User: The target is a DUF3630 domain-containing protein from an unclassified Rheinheimera: MPMLVCFTEGQLLLQPSQPLPDPELLLPFFKNYLQNMPQLSQLQAEQGLDWLQIRFYFCNAVFALHYEHYSDSCWVEADNTTGAVLLSDLASLLQSNSALS

The starting design is a 90-residue minibinder: SILILRLKTVEKDGRRYTFTLVVKKEKGGYFRIVMRIYDEVAVIYAPLNITEEEVIRLAKEFLRENGVKIEDLTEESKRKLERARRFLKQ

The two are predicted to dock like this:
Amino acid sequence: MPMLVCFTEGQLLLQPSQPLPDPELLLPFFKNYLQNMPQLSQLQAEQGLDWLQIRFYFCNAVFALHYEHYSDSCWVEADNTTGAVLLSDLASLLQSNSALS
Amino acid sequence: SILILRLKTVEKDGRRYTFTLVVKKEKGGYFRIVMRIYDEVAVIYAPLNITEEEVIRLAKEFLRENGVKIEDLTEESKRKLERARRFLKQ
Repeated sequence: MPMLVCFTEGQLLLQPSQPLPDPELLLPFFKNYLQNMPQLSQLQAEQGLDWLQIRFYFCNAVFALHYEHYSDSCWVEADNTTGAVLLSDLASLLQSNSALS
Repeated sequence: SILILRLKTVEKDGRRYTFTLVVKKEKGGYFRIVMRIYDEVAVIYAPLNITEEEVIRLAKEFLRENGVKIEDLTEESKRKLERARRFLKQ
């Protein structure tokens, strides 16, 4: 599924081109999306009833993908300023859906 | 358009909180405001003329209900909160 990626105030807003799966399938969906990108590693997922977070490494920096159910929002943030300078590169990767086989 | 703020507290008594504030401008001409600390959430619908002062008041109330004070935010988080003003003035 392609993702439209917008850069907003130090964060990447992800907008799926198609409807997301039902809530119980969102974590597997996002994990699979990220797992198809070999440039990302060490995925660590956590979720509550109405939110989820997947932390991962890209270019030796830590990032987190978040989904917030009440706002229907998906975004990626860098854990620190080292990762922040890499957000444009990460955006290109996320938008291309280029974790091809 | 959407504003997403992730605001962190200084560590206190072995605890650190991340407060998430989402302000989303909806097609119908209103804001959807979502405030979250871990599993605690509040959703508020507000007119587009809501002031920054009122948004901050709502955030303070939510934090207080969850045992967190705004003065406990890190300096970086306080600066992020200041930047939210431009978004709300749209």

Where do they meet?

Model: The binder's sheet lies across target strands and loops bearing the aromatics W51, Y70 and W75 and the acids D50, E68 and E77. All structures and binding outcomes here are computed predictions, not laboratory measurements.

User: Binder V41, in strand 4, rests on target Y70. Is V41L likely to make the binder stickier?

Model: No, likely far less sticky. No reliable pose emerges; leucine may be too long for that spot.

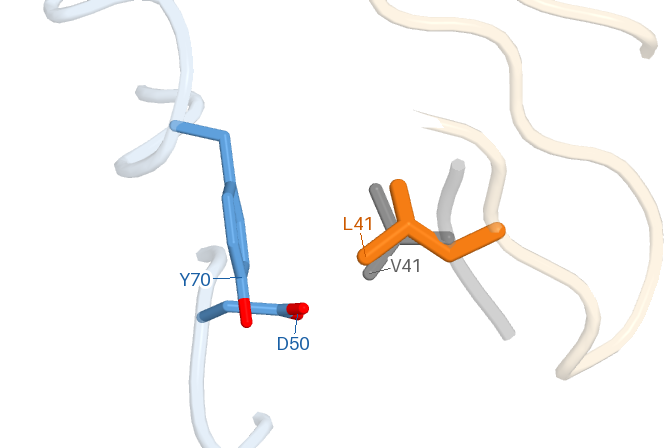
V41L is shown with the old side chain gray, the new one orange, and target D50 and Y70 blue. Only one of the repeated predictions is pictured each time, with dashes for its possible hydrogen bonds; only those that persist from model to model count as bonds in the text.

User: In strand 1, binder I4 touches target Q11 and W75, with a backbone hydrogen bond to Q11. If we make I4V, do we lose affinity?

Model: Yes, predicted affinity falls. The pose is uncertain, so contacts cannot explain why.

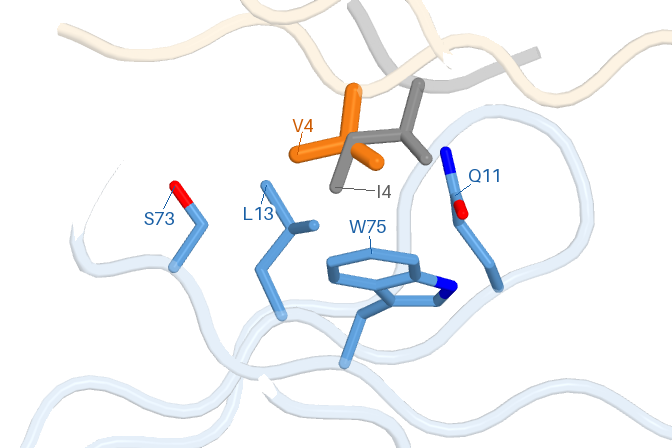
I4V is shown with target Q11, L13, S73 and W75.

User: Binder K24 and R32 hydrogen-bond to the backbone of target S71 and Y70, respectively. R32 also pairs with target D72, R36 pairs with target D50 and E68, and V43 touches target Y70. Where does a K24L, R32Y, R36L, V43F variant stand against the reference, our best design so far?

Model: Far behind in predicted binding, with no dependable pose. Losing salt bridges plausibly hurts, but no mutation is isolated.

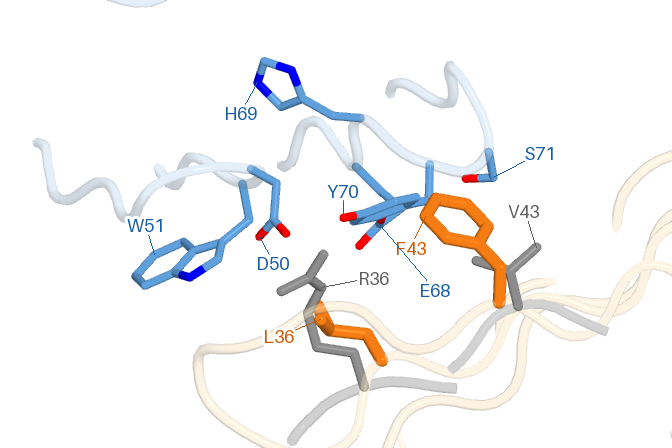
R36L and V43F are overlaid on the earlier pose near target D50, W51, E68 and Y70.

User: Binder V34, in strand 3, sits against target E68, Y70 and S71. V34N: good idea or bad for binding?

Model: Bad idea; modelled binding drops sharply and placement becomes unclear. Burying an amide without hydrogen-bond partners could be costly.

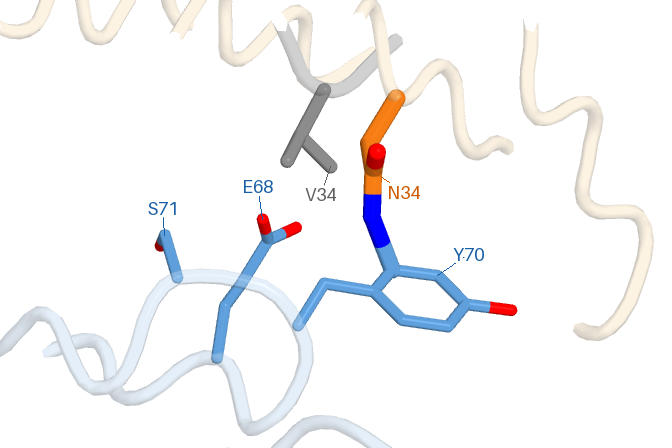
V34N is shown with target E68, Y70 and S71.

User: Binder loop residue D39 hydrogen-bonds to target W51 but lies near the like-charged target D50. Is D39M a weaker or stronger partner?

Model: Weaker, by prediction, and without a clear pose. The hydrogen bond may be worth more than relief from repulsion.

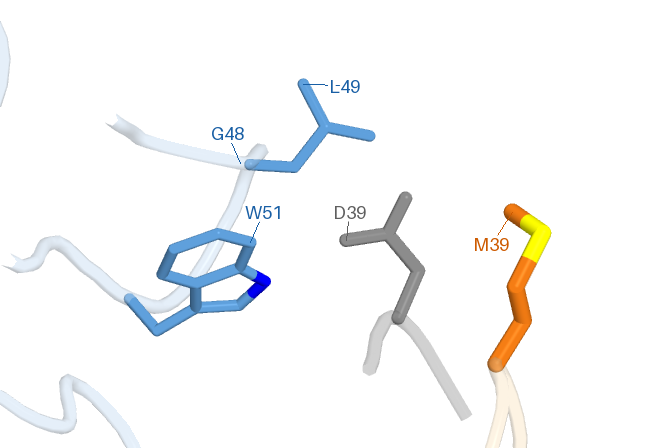
D39M is shown with target G48, L49 and W51.

User: Binder I4 and T20 touch target W75, while V22 and V34 touch target S71. Predict the effect of I4Y, T20E, V22N and V34K on complex formation.

Model: It is predicted to be strongly disfavoured, with no settled pose. Added bulk and charge may together disrupt the sheet's packing face.

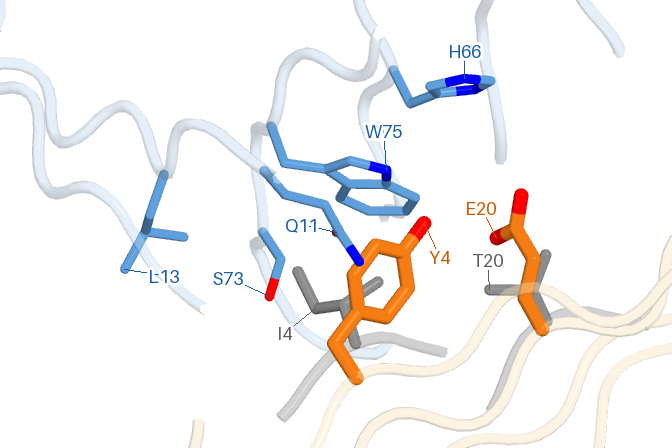
I4Y and T20E are overlaid on the earlier pose near target Q11, L13, H66 and W75.

User: Back to binder V41, against target Y70. Is V41W likely to be stickier?

Model: No, likely much less sticky, and its contacts are unresolved. With leucine also losing, space here seems limited.

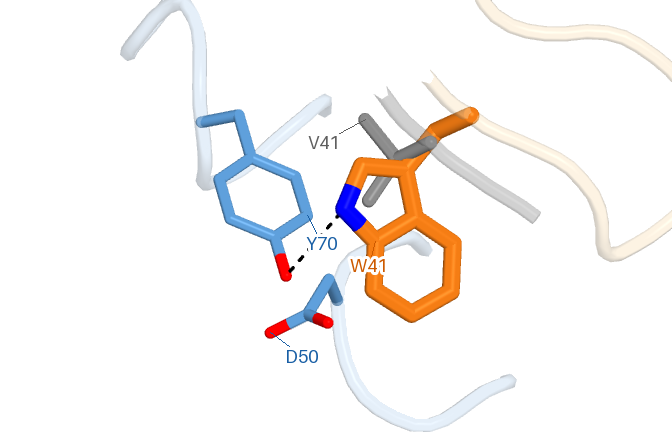
V41W is shown with target D50 and Y70.

User: Binder I2, in strand 1, leans on target L13. Does I2N cost affinity?

Model: Yes, computed affinity falls steeply. No trustworthy pose results; an amide is probably a poor partner for leucine.

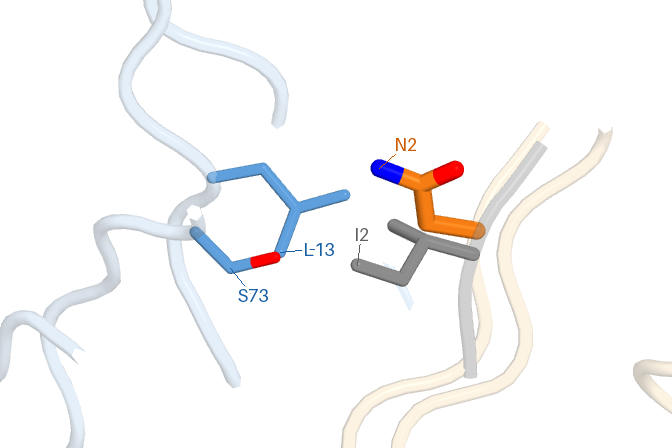
I2N is shown with target L13 and S73.

User: Where does V34P stand, replacing the valine against target E68, Y70 and S71?

Model: Far behind the reference in predicted binding, with no reliable placement. Proline lacks a backbone NH and may distort strand 3.

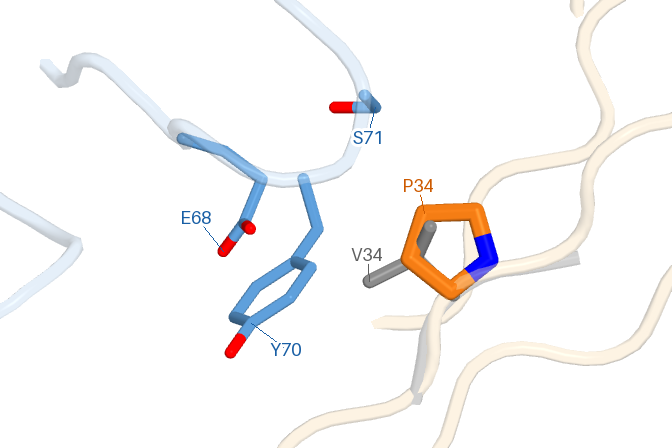
V34P is overlaid on the earlier pose near target E68, Y70 and S71.

User: Binder T20, in strand 2, contacts target W75. T20I: good idea or bad?

Model: Bad idea; predicted binding drops. The pose is uncertain, though threonine's smaller size or hydroxyl may suit this spot.

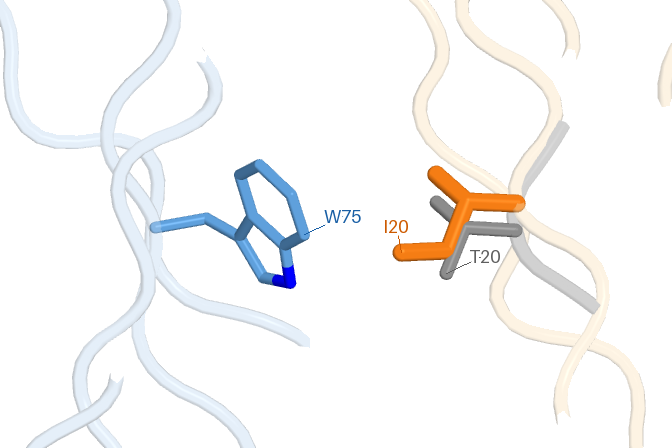
T20I is shown with target W75.

User: Binder I4 again, beside target Q11 and W75. Is I4N a weaker or stronger partner?

Model: Much stronger, the prediction suggests, so it becomes the reference. N4 keeps the backbone bond to target Q11, touches target L13 and hydrogen-bonds to target S73. That new bond, impossible for valine or isoleucine side chains, may explain the gain.

Other contacts shift too. Binder K8 replaces R6 in pairing with target E77, and binder K80 bonds to the backbone of target E9. Binder I2 and T20 lose their packing.

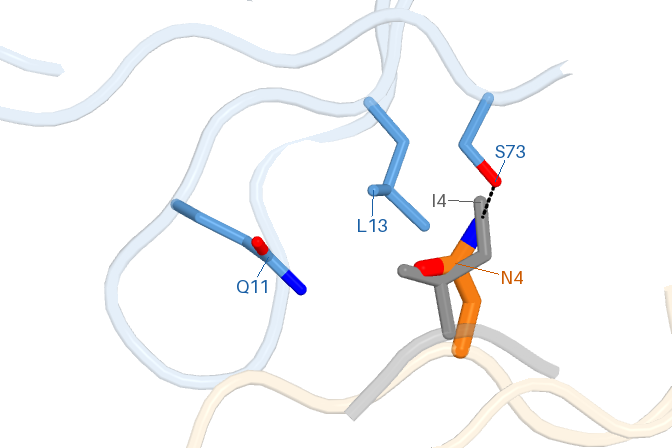
I4N is shown near target Q11, L13 and S73, with the old binder overlaid on the new pose.

User: Binder loop residue Y38 has no persistent target contact. Predict the effect of Y38R on complex formation.

Model: It is predicted to be about unaffected, so the reference stays. The arginine finds no lasting partner either.

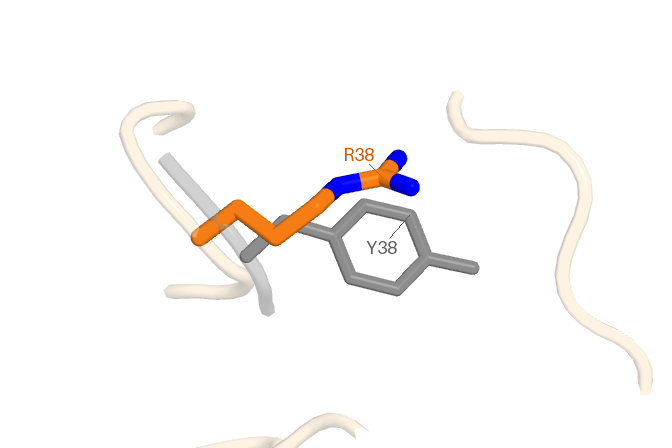
Y38R is shown with no target residue close enough to draw.

User: Binder K8 pairs with target E77, V22 touches target S71, and K80 and R83 in helix 2 engage target E9. Are K8F, V22I, K80R and R83T together likely to make it stickier?

Model: No, likely far less sticky, with no dependable pose. Removing positive partners for the target's acids may contribute, but this round cannot separate the mutations.

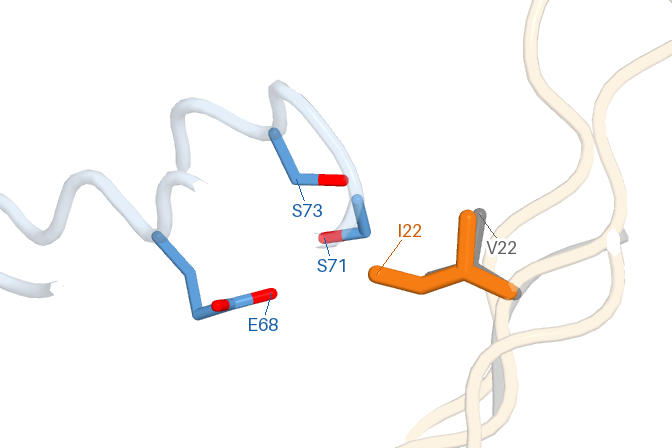
V22I is overlaid on the earlier pose near target E68, S71 and S73.

User: Binder N4 bonds to target S73, R6 lies on target W75, and L5 and R83 contact target E9. Do we lose affinity with N4Q, L5K, R6Y and R83Y?

Model: Yes, expected affinity falls sharply and the pose is unresolved. Remodelling strand 1 while removing R83's salt bridge may be responsible.

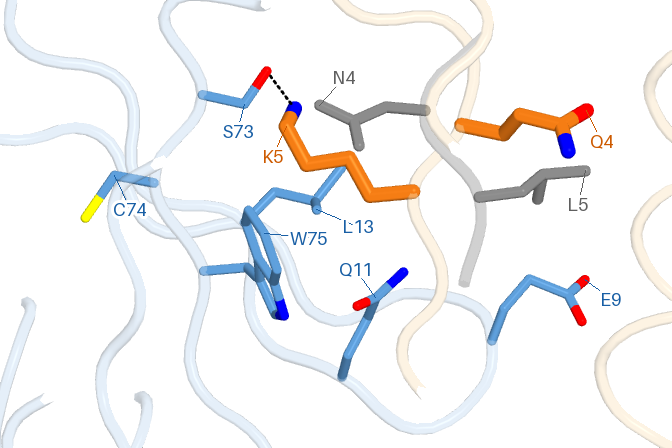
L5K and N4Q are shown with target E9, Q11, L13, S73 and W75.

User: Binder N4 contacts target Q11, L13 and S73, and R32 bonds to target Y70's backbone. Binder F19 and Y38 lack stable target contacts. Where does N4I, F19L, R32L, Y38R stand?

Model: Ahead in predicted binding, and all four mutations carry forward. I4 again packs against target Q11 and W75, L32 meets target S71, and L19 makes no lasting contact. R38 now forms a salt bridge with target E46 and rests on target W51.

Arginine suits an acid beside an aromatic ring, yet Y38R alone is neutral, so any benefit seems to depend on the other changes. No single mutation can take the credit.

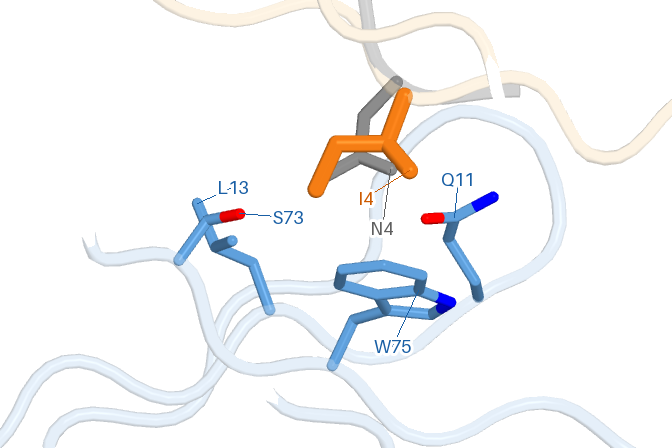
N4I is shown near target Q11, L13, S73 and W75, with the old binder overlaid on the new pose.

User: Binder loop residue V68 has no regular target partner. V68I: good idea or bad?

Model: Neither, really. Predicted binding holds steady and the reference stays, probably because isoleucine does not engage the target either.

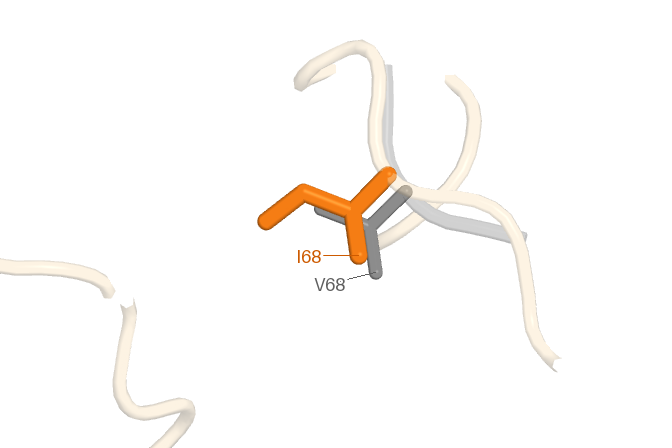
V68I is shown with no target residue in drawing range.

User: Binder A84, in helix 2, also lacks a stable target contact. Is A84I a weaker or stronger partner?

Model: Stronger, as modelled, and it joins the reference. I84 makes no lasting target contact itself, but binder R86 gains a salt bridge to target E9, while binder I2 and L3 lose packing. The larger side chain may reposition the helix.

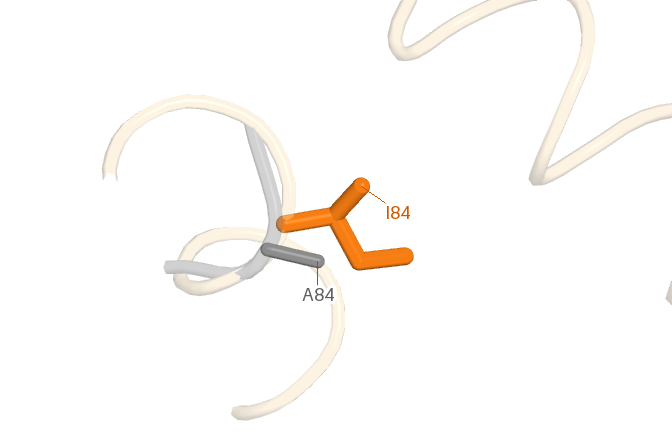
A84I is shown with no target residue near enough to draw.

User: Binder K24 bonds to target S71's backbone, R38 engages target E46 and W51, and R86 pairs with target E9. Binder D13 has no steady partner. Predict the effect of D13G, K24R, R38N and R86E.

Model: Complex formation is predicted to be disfavoured. R24 keeps the bond to target S71, but N38 retains only a backbone bond to target W51, and E86 disengages. The lost salt bridges are plausible causes, though neither is tested alone.

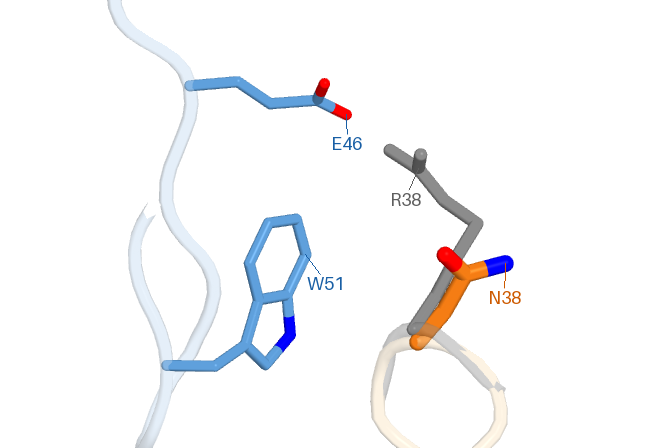
R38N is shown with target E46 and W51.

User: Binder L32, in strand 3, rests on target S71. Is L32I likely to be stickier?

Model: No, likely unchanged, so leucine stays. I32 only grazes target Y70, while binder K24 gains packing against target S71, perhaps compensating.

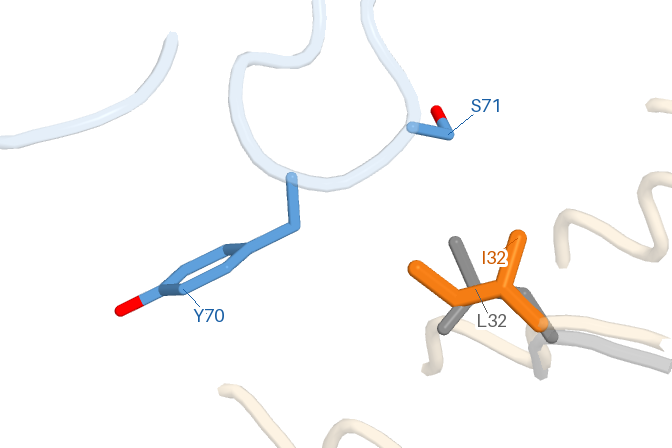
L32I is shown with target Y70 and S71.

User: Which design comes out best?

Model: The one carrying F19L, R32L, Y38R and A84I, which has a confidently modelled interface and is predicted to bind far better than the start: SILILRLKTVEKDGRRYTLTLVVKKEKGGYFLIVMRIRDEVAVIYAPLNITEEEVIRLAKEFLRENGVKIEDLTEESKRKLERIRRFLKQ

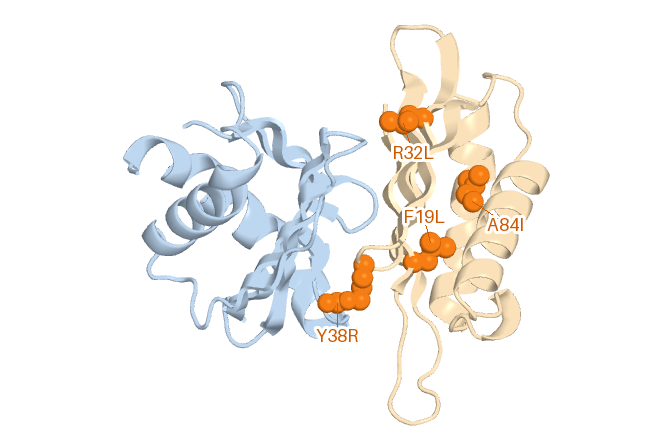
The final complex shows the target in pale blue, the binder in pale orange, and side chains differing from the start as orange spheres.

User: What does this target want from a binder?

Model: The predictions favor compact side chains against its aromatics: binder V34, V41 and V43 on target Y70, and binder I4 and T20 on target W75. Asparagine also suits binder position 4, where it reaches target S73. At target S71, binder K24 supplies a hydrogen bond and L32 supplies packing.

Around these, they favor arginines facing acids: binder R6 with target E77, R36 with target D50 and E68, R38 with target E46, and R83 and R86 with target E9. They also favor keeping binder D39 for its bond to target W51, and isoleucine at binder position 84, which seems to act indirectly.

They argue against enlarging binder V41, putting asparagine or proline at binder position 34, and making I2N, I4V or T20I in the starting design. Combinations that strip away several salt bridges are also predicted to weaken binding.